# An antibody Fv against a bacterial DUF2591 domain-containing protein

## The target surface

The antibody covers a patch of strands and adjoining loops on a bacterial DUF2591 domain-containing protein, where nonpolar and aromatic side chains lie among charged ones.

Target sequence: MPWTIENALNDDAIERTEETPTGYSFWLKGIPTEIRVVLAVNPTNCGFNFYLSHYIHTPTQAGKYCPSRPWGDYEAYALHLAVTAITQHYKEAITAGHKPNENWLIANQNSI

Starting Fv: VH: QVQLQQSGTELKKPGASVKISCKATGYTFTEYTMEWIKQRPGHGLEWIGEIILLIGLINYNENFKGKATFTANTSSNTVYMQLSSLTSEDSAVYYCARTQTLRFLKYWGQGTLVTVSA VL: DIVMTQSQKFMSTSVGDRVSVTCKASQNVYNSLAWYQEKPGQSPKTLIYSATKRASGVPDRFTGSASGTDFTLTITNVQSEDLAEYFCQQLSGAPFTFGGGTKLEIK

Backbone model:
């Protein structure tokens, strides 16, 4: 079943979402920081790149997670990959007993 | 009220270049993507490319690489398209258009007629 | 490039009729498809986005539908002001290609 925008944003870690002119914003439960996703076509492979306003670094990570392939074959899949690049690590920290902390989100100096 | 005001009609000779402006008002300029569209009678509409102002990214249609060059001036809320080495095939109406989301072109400029003749 | 085909270049209809303009994509475009109306002497105007969603201010007699790679713009109760050329555009992958257009004439 291919990803949809709705399914990509339907993640247990997300408190709310918002459509933006260039993509989507979402907020993690317990963290007031806006996380922005910009989606732009990838001219090399006909897919979509994603650009994140923040990277995540929780206590259960050795360092911040930087996606190695920040793109997907179509818009909703690229969005799904962007969302899970954040929520996967958030959930691991919550499962390990850590309380949500806005210091987990590190602003991307060279992006939005 | 969103408005896209383009520069006026251009009459050019083959081999010249032209620079078309598109001044945006009524919204936060850097938050939106600007697209450029070519319309020739009998050839329909062609997507030339886009400038994603928020992240400073420019995507060109392969058919227009080397022909079209996009720039922007964020202090004047204006995007520009330069067309180089003009030929009669470049005679067209050129539109700037602002996206609403990634899914459609909601606001269109009034168009700029470029005529290339000897 | 994704080819968008509007097989009928001209269509003729009468006020009050129902007409359908078709558009076929050469591959899956994931319903990232828009319909535009261009009246003589005017800039294009967006009618439909995401294949089926009506843009703000567009009368509900304009509807979009999709079946796989086949897309349809349906105009019910055609009015004289619907005299225009109608274009589809896919927005799934660059270059964002347009259909060749369909000119609708009203008798």
């Amino acid at each position: 079943m291919p990803w949809t925008i709705e399914n990509a944003l339907n993640d247990d870690a997300i408190e709310r979402t918002e459509e933006t002119p260039t993509g989507y914003s979402f907020w993690l439960k317990g963290i007031p920081t806006e996380i922005r996703v910009v989606l732009a076509v990838n001219p090399t492979n006909c897919g979509f790149n994603f650009y994140l306003s923040h990277y995540i670094h929780t206590p259960t990570q050795a360092g911040k997670y930087c996606p190695s392939r920040p793109w997907g074959d179509y818009e909703a899949y690229a969005l799904h990959l962007a969302v899970t690049a954040i929520t996967q690590h958030y959930k691991e920290a919550i499962t390990a007993g850590h309380k949500p902390n806005e210091n987990w989100l590190i602003a991307n100096q060279n992006s939005i | 009220q969103v408005q896209l005001q383009q520069s006026g009609t251009e009459l050019k000779k083959p081999g010249a270049s032209v620079k078309i402006s598109c001044k945006a008002t009524g919204y936060t300029f850097t938050e939106y993507t600007m697209e450029w569209i070519k319309q020739r009678p009998g050839h329909g509409l062609e997507w030339i490319g886009e400038i994603i102002l928020l992240i400073g990214l420019i995507n060109y249609n392969e058919n227009f690489k080397g022909k079209a060059t996009f720039t922007a001036n964020t202090s004047s809320n204006t995007v520009y398209m330069q067309l180089s080495s003009l030929t009669s095939e470049d005679s067209a109406v050129y539109y700037c258009a602002r996206t609403q989301t990634l899914r459609f072109l909601k606001y269109w400029g009034q168009g700029t007629l470029v005529t290339v003749s000897a | 490039d994704i080819v968008m085909t509007q097989s009928q270049k001209f269509m003729s209809t009468s006020v009050g009729d129902r007409v359908s303009v078709t558009c076929k994509a050469s591959q899956n475009v994931y319903n990232s498809l828009a319909w535009y109306q261009e009246k003589p002497g005017q800039s294009p105007k967006t009618l439909i986005y995401s294949a089926t969603k009506r843009a703000s201010g567009v009368p509900d007699r304009f509807t979009g539908s999709a079946s796989g790679t086949d897309f349809t713009l349906t105009i019910t109760n055609v009015q004289s002001e619907d005299l225009a050329e109608y274009f589809c555009q896919q927005l799934s992958g660059a270059p964002f290609t347009f259909g060749g257009g369909t000119k609708l004439e009203i008798k």

All structures, and the direction of every change in binding, come from computation and have not been checked by experiment. Antibody residues are marked HC (heavy chain) or LC (light chain), and unmarked residues belong to the target. Numbering runs sequentially along each chain and follows no antibody scheme. Each variant is made from the parent, the best design so far, and its mutations are kept only where stated.

## The patch around Val41

The first variant changes HC asparagine 59 to histidine, at a CDR-H2 position that rests against Val41. Computed binding goes down. The model cannot place this variant reliably, so a poor fit of the larger ring is only one possible cause.

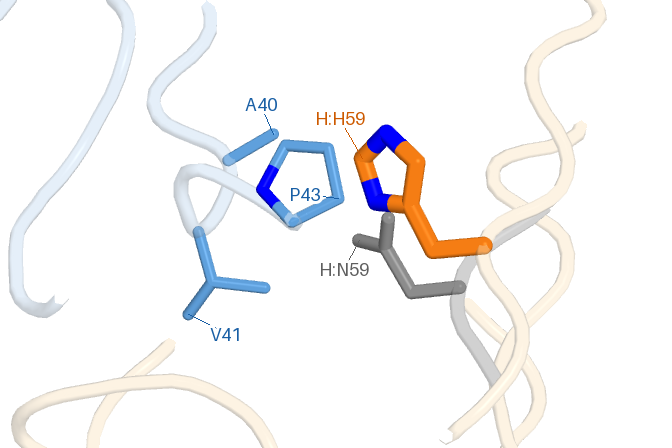
HC asparagine 59 to histidine, with the old side chain in gray, the new one in orange, and target Ala40, Val41 and Pro43 in blue. Dashes in these pictures mark polar contacts in a single prediction; the text counts only contacts that most of the models share.

LC alanine 94 to valine enlarges a CDR-L3 residue that also meets Val41. Computed binding is about level. Valine keeps the contact, while HC Asn59 leaves Val41 and HC Leu102 gains a main-chain hydrogen bond with Pro21, changes that may offset each other.

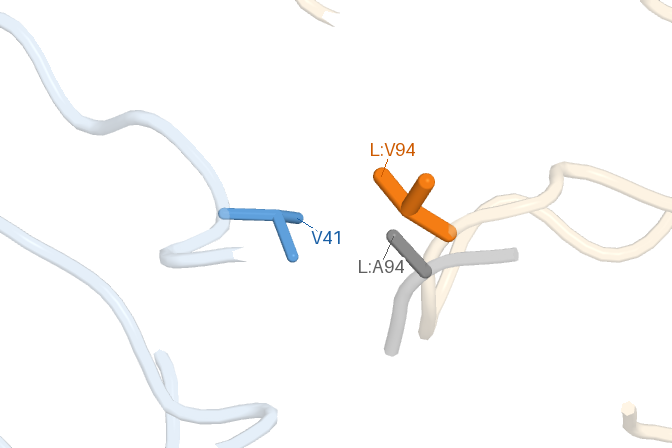
LC alanine 94 to valine, beside target Val41.

## CDR-H2, CDR-H3 and neighboring loops

The next variant combines HC isoleucine 52 to leucine, HC threonine 101 to glycine and LC glycine 93 to serine. In the parent, these residues respectively contact Ala40, lie against Glu19 and graze Cys46. The variant comes out far behind in the prediction and has no dependable bound structure. Glycine may loosen CDR-H3, but the three effects cannot be separated.

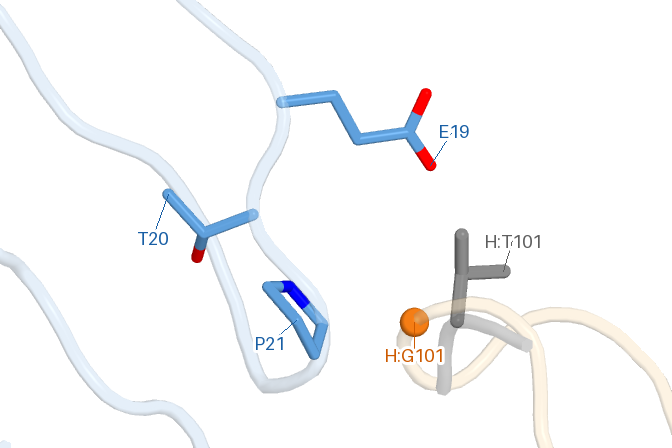
HC threonine 101 to glycine, with target Glu19, Thr20 and Pro21.

HC isoleucine 55 to threonine alters a CDR-H2 side chain lying against Val38 and Tyr51. Computed binding goes down sharply, and the docking becomes uncertain. Threonine keeps the branched shape but is smaller and polar, which suggests that this patch needs nonpolar bulk.

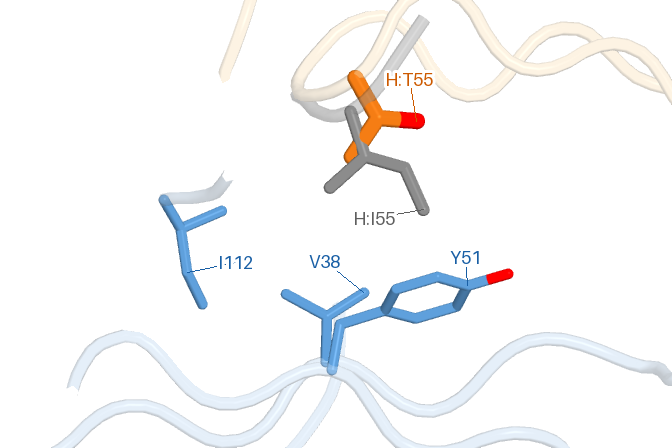
HC isoleucine 55 to threonine, with the variant laid onto the parent's pose near target Val38, Tyr51 and Ile112.

HC phenylalanine 104 to arginine replaces a CDR-H3 residue that has no consistent contact with the target. Computed binding goes up, and this variant becomes the parent. The arginine has no steady partner either, although HC Leu54 now reaches Thr22. A positive charge may suit a site bearing Glu19 and Glu75, but direct contacts do not explain the gain.

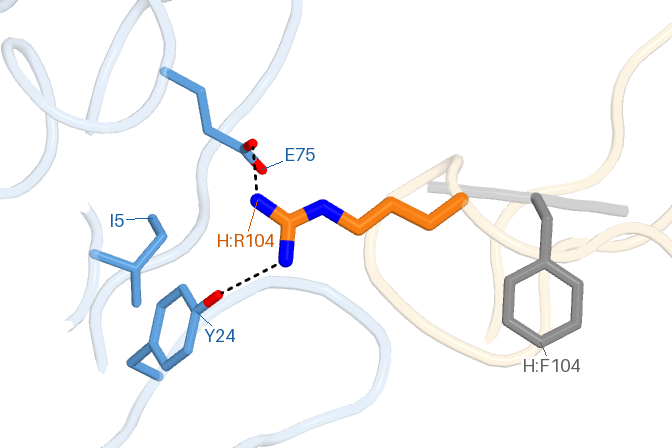
HC phenylalanine 104 to arginine, with target Ile5, Tyr24 and Glu75.

## Contacts around Pro21 and Tyr74

HC tyrosine 32 to leucine, LC tyrosine 30 to methionine and LC alanine 94 to valine together alter contacts with Pro21, Tyr74 and Val41, respectively. The combination comes out behind in the prediction, with no trustworthy placement. Since the valine alone is neutral in an earlier parent, the loss of one or both aromatic rings is the likelier cause.

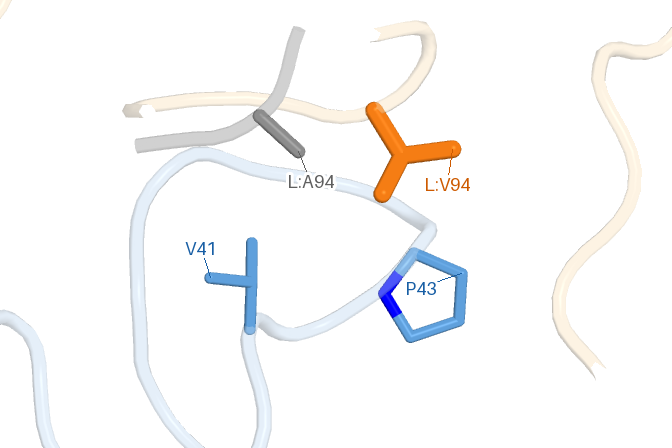
LC alanine 94 to valine, with target Val41 and Pro43.

Another variant carries HC tyrosine 32 to asparagine, HC leucine 54 to isoleucine and LC glycine 93 to proline. The tyrosine lies on Pro21, the leucine meets Thr22 and Ile112, and the glycine skims Cys46. Computed binding goes down steeply, and the new contacts cannot be assigned. Aromatic rings often stack well on proline, so losing HC Tyr32 may matter, as may the shifted branch or a stiffer CDR-L3.

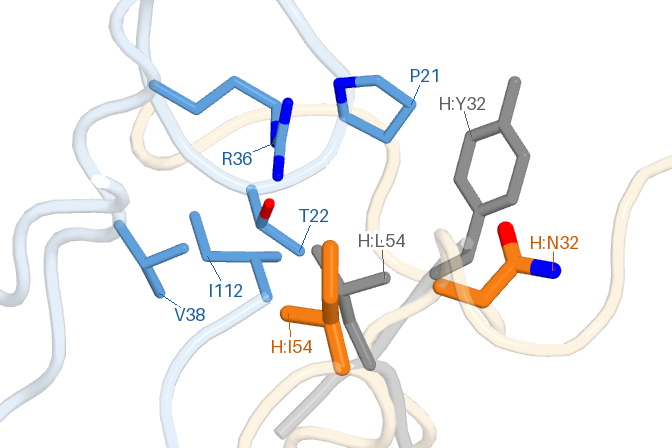
HC leucine 54 to isoleucine and HC tyrosine 32 to asparagine, with target Pro21, Thr22, Arg36, Val38 and Ile112.

HC threonine 101 to proline puts a ring where the parent touches Glu19. In the prediction, this variant comes out behind. Proline contacts Glu19, Pro21 and Tyr24, while HC Glu31 gains Pro21 and HC Leu102 gains Ile5. However, HC Ile55 leaves Val38, and HC Leu102 leaves Leu39 and Glu75. In this parent, the wider packing may not repay those losses or the removal of threonine's hydrogen-bond donors.

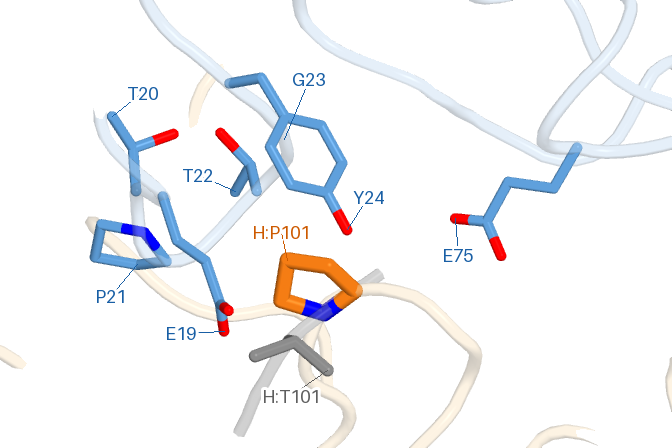
HC threonine 101 to proline, with the parent laid onto the new pose beside target Glu19 through Tyr24 and Glu75.

LC tyrosine 30 to asparagine replaces the CDR-L1 ring that leans on Tyr74. Computed binding hardly moves. Asparagine finds no lasting partner, and the contacts of HC Ile52 with Ala40 and HC Leu102 with Glu75 also lapse. The aromatic pairing therefore appears to contribute little.

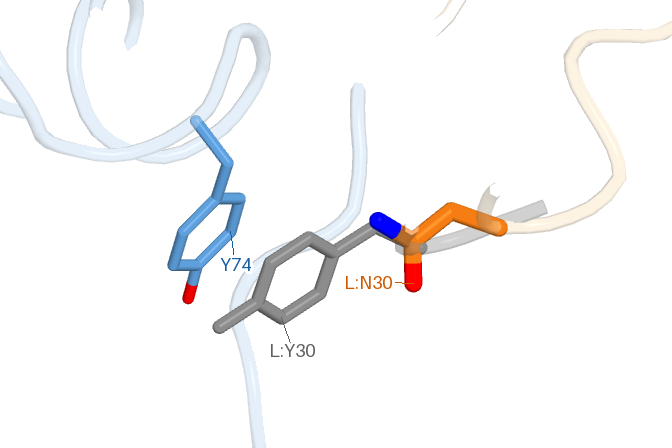
LC tyrosine 30 to asparagine, beside target Tyr74.

## Around Phe48 and Ala40

LC leucine 91 to alanine shortens a CDR-L3 side chain that only brushes Phe48. The variant comes out ahead in the prediction and becomes the parent. Alanine still brushes Phe48, but the CDR-H3 contacts shift. HC Gln100 now lies against Pro21, with which HC Thr101 forms a main-chain hydrogen bond. HC Leu102 gives up Leu39 and Glu75, and HC Arg103 loses its packing with Phe48. The smaller residue may give CDR-H3 room to settle toward Pro21.

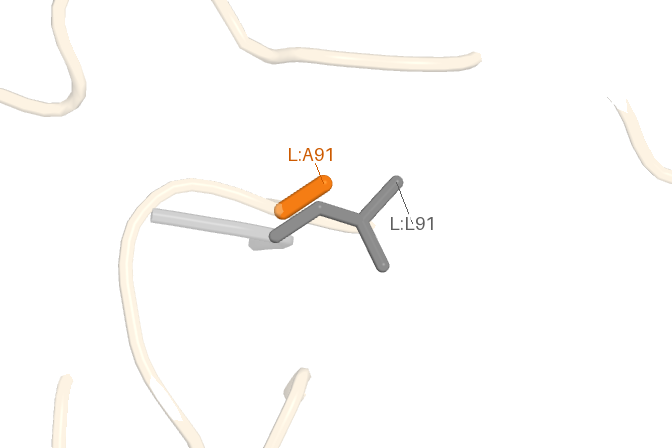
LC leucine 91 to alanine, with no target residue near enough to be drawn.

HC isoleucine 52 to leucine, now on its own, moves the branch point of a side chain that contacts Ala40. Computed binding is essentially unchanged. Leucine meets Thr22 instead, and HC Ile55 loses Val38, in what seems to be an even exchange of packing.

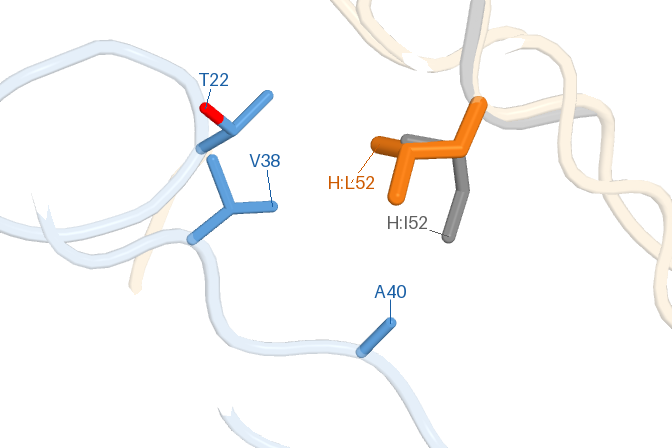
HC isoleucine 52 to leucine, with target Thr22, Val38 and Ala40.

## CDR-H3 and the stretch from Glu19 to Tyr24

HC isoleucine 52 to leucine is next joined by HC threonine 101 to proline and LC lysine 53 to arginine. The isoleucine contacts Ala40, and the lysine, in CDR-L2, has no regular partner. The threonine lies against Glu19, Gly23 and Tyr24 and hydrogen-bonds to the target backbone from Thr20 to Gly23. Computed binding goes up, and all three mutations pass into the new parent.

HC Leu52 meets Thr22, HC Pro101 covers Glu19, Pro21, Gly23 and Tyr24, and LC Arg53 forms a salt bridge with Glu6. HC Glu31 gains Pro21, and HC Leu102 gains Ile5 and a backbone hydrogen bond to Glu75, while HC Ile55 and HC Gln100 lose their packing with Val38 and Pro21, respectively. The salt bridge is a plausible contributor, since leucine alone is neutral and proline alone is unfavorable in an earlier parent. The arginine is not tested alone, however, and proline may fit differently once LC Ala91 is present.

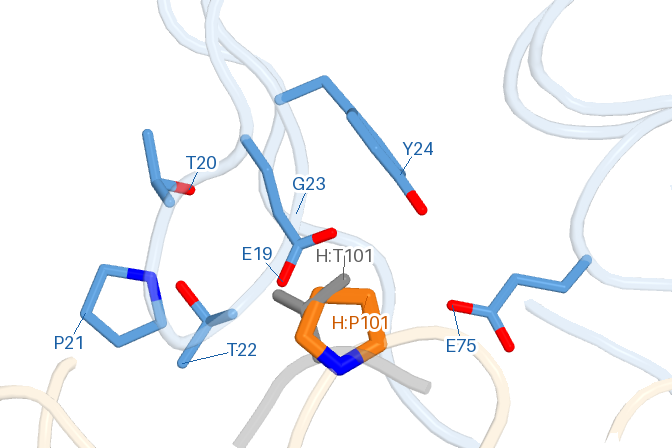
HC threonine 101 to proline, with target Glu19 through Tyr24 and Glu75.

HC threonine 99 to alanine, HC proline 101 to glycine and LC alanine 91 to histidine are made together. The proline spans its four partners between Glu19 and Tyr24, while the threonine and alanine lightly touch Pro21 and Phe48, respectively. This variant comes out far behind in the prediction. Glycine retains none of that packing but makes a main-chain hydrogen bond with Pro21. HC Ala99 grazes Pro21, and LC His91 grazes Phe48 and Glu75. HC Asn59 gains a hydrogen bond to the Val41 backbone, but the Glu6 salt bridge and the HC Leu102 bond to Glu75 disappear. A looser CDR-H3, renewed bulk at LC position 91, or both could be responsible.

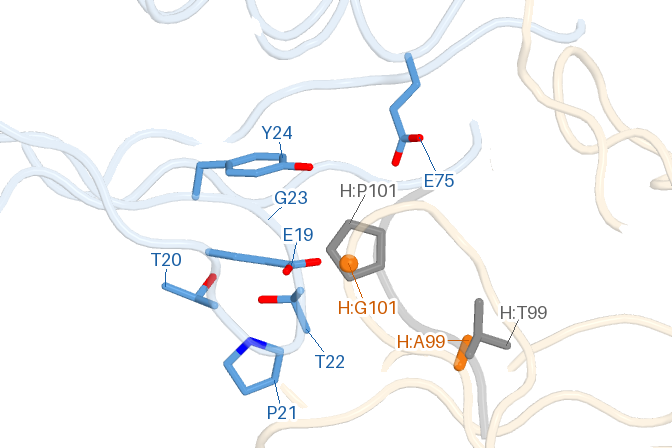
HC proline 101 to glycine and HC threonine 99 to alanine, with target Glu19 through Tyr24 and Glu75.

A further variant combines HC tyrosine 32 to alanine, HC leucine 102 to asparagine and HC arginine 103 to asparagine. The tyrosine rests on Pro21, the leucine contacts Ile5 and makes a backbone hydrogen bond to Glu75, and the arginine skims Phe48 and Glu75. Computed binding goes down by a wide margin, and no reliable complex emerges. Lost nonpolar contact at Pro21 and Ile5 is a reasonable explanation, though no single mutation can be blamed.

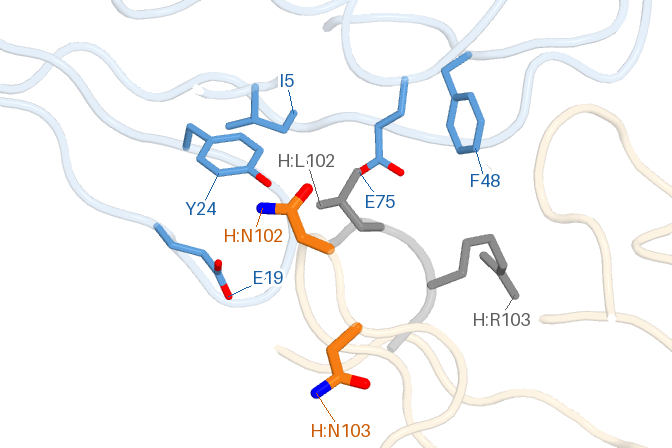
HC leucine 102 to asparagine and HC arginine 103 to asparagine, laid onto the parent's pose with target Ile5, Glu19, Tyr24, Phe48 and Glu75.

HC proline 101 to glycine is also combined with HC arginine 104 to asparagine and LC phenylalanine 96 to tryptophan. In this parent, the proline lies along Glu19 to Tyr24, the arginine has a salt bridge with Glu19, and the phenylalanine contacts Val41 and Phe48. The prediction puts the variant far behind. Glycine again makes only the main-chain bond with Pro21, asparagine has no stable partner, and tryptophan keeps just Val41. HC Ile55 gains Val38 and HC Leu57 gains Tyr51, but HC Leu54 leaves Thr22, and the Glu75 hydrogen bond and Glu6 salt bridge are lost. Reduced packing and the loss of both salt bridges probably share the cost.

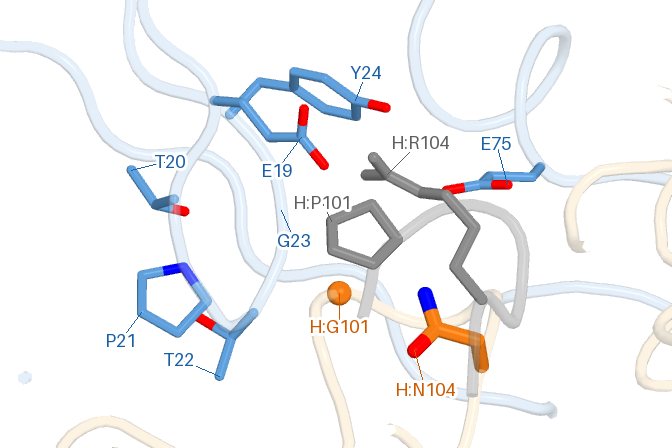
HC proline 101 to glycine and HC arginine 104 to asparagine, with target Glu19 through Tyr24 and Glu75.

HC glutamine 100 to asparagine shortens an amide side chain in glancing contact with Glu19 and Pro21. Computed binding goes down. Asparagine makes the same faint contacts, which leaves the decline unexplained.

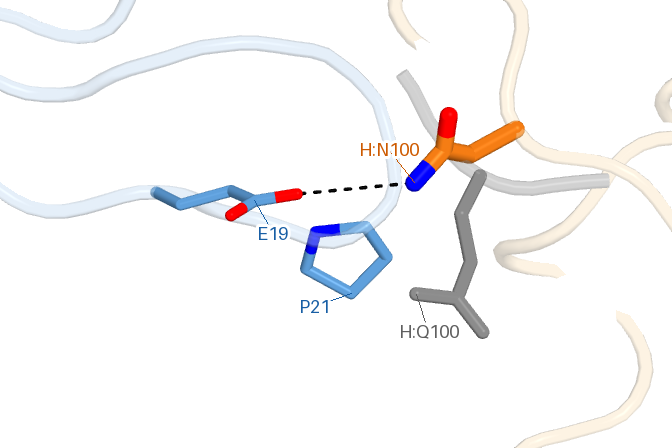
HC glutamine 100 to asparagine, with target Glu19 and Pro21.

## The whole interface

The best design carries HC isoleucine 52 to leucine, HC threonine 101 to proline, HC phenylalanine 104 to arginine, LC lysine 53 to arginine and LC leucine 91 to alanine. It comes out far ahead of the starting Fv in the prediction, and its interface is modelled with moderate confidence.

Its sequence is: VH: QVQLQQSGTELKKPGASVKISCKATGYTFTEYTMEWIKQRPGHGLEWIGEILLLIGLINYNENFKGKATFTANTSSNTVYMQLSSLTSEDSAVYYCARTQPLRRLKYWGQGTLVTVSA VL: DIVMTQSQKFMSTSVGDRVSVTCKASQNVYNSLAWYQEKPGQSPKTLIYSATRRASGVPDRFTGSASGTDFTLTITNVQSEDLAEYFCQQASGAPFTFGGGTKLEIK

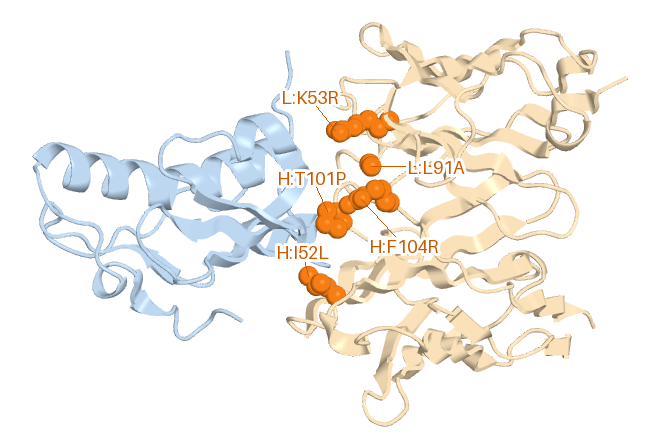
The final complex, with the target in pale blue, the antibody in pale orange and side chains that differ from the start as orange spheres.

The predictions favor a binder that covers the stretch from Glu19 to Tyr24 with rings and nonpolar side chains: HC Tyr32 on Pro21, HC Leu52 and HC Leu54 on Thr22, and HC Pro101 along its length. The proline is favored only alongside its companion mutations. Nonpolar contact continues through HC Ile55 on Tyr51 and Ile112, HC Leu102 on Ile5, and LC Phe96 on Val41 and Phe48. The favored design also offers HC Arg104 to Glu19 and LC Arg53 to Glu6, and keeps LC position 91 small. LC positions 30 and 94 appear more tolerant.

The predictions argue against a small polar residue at HC position 55, histidine at HC position 59 and a shorter amide at HC position 100. Glycine at HC position 101 and replacement of HC Tyr32 are also best avoided, although that evidence comes only from variants with several mutations.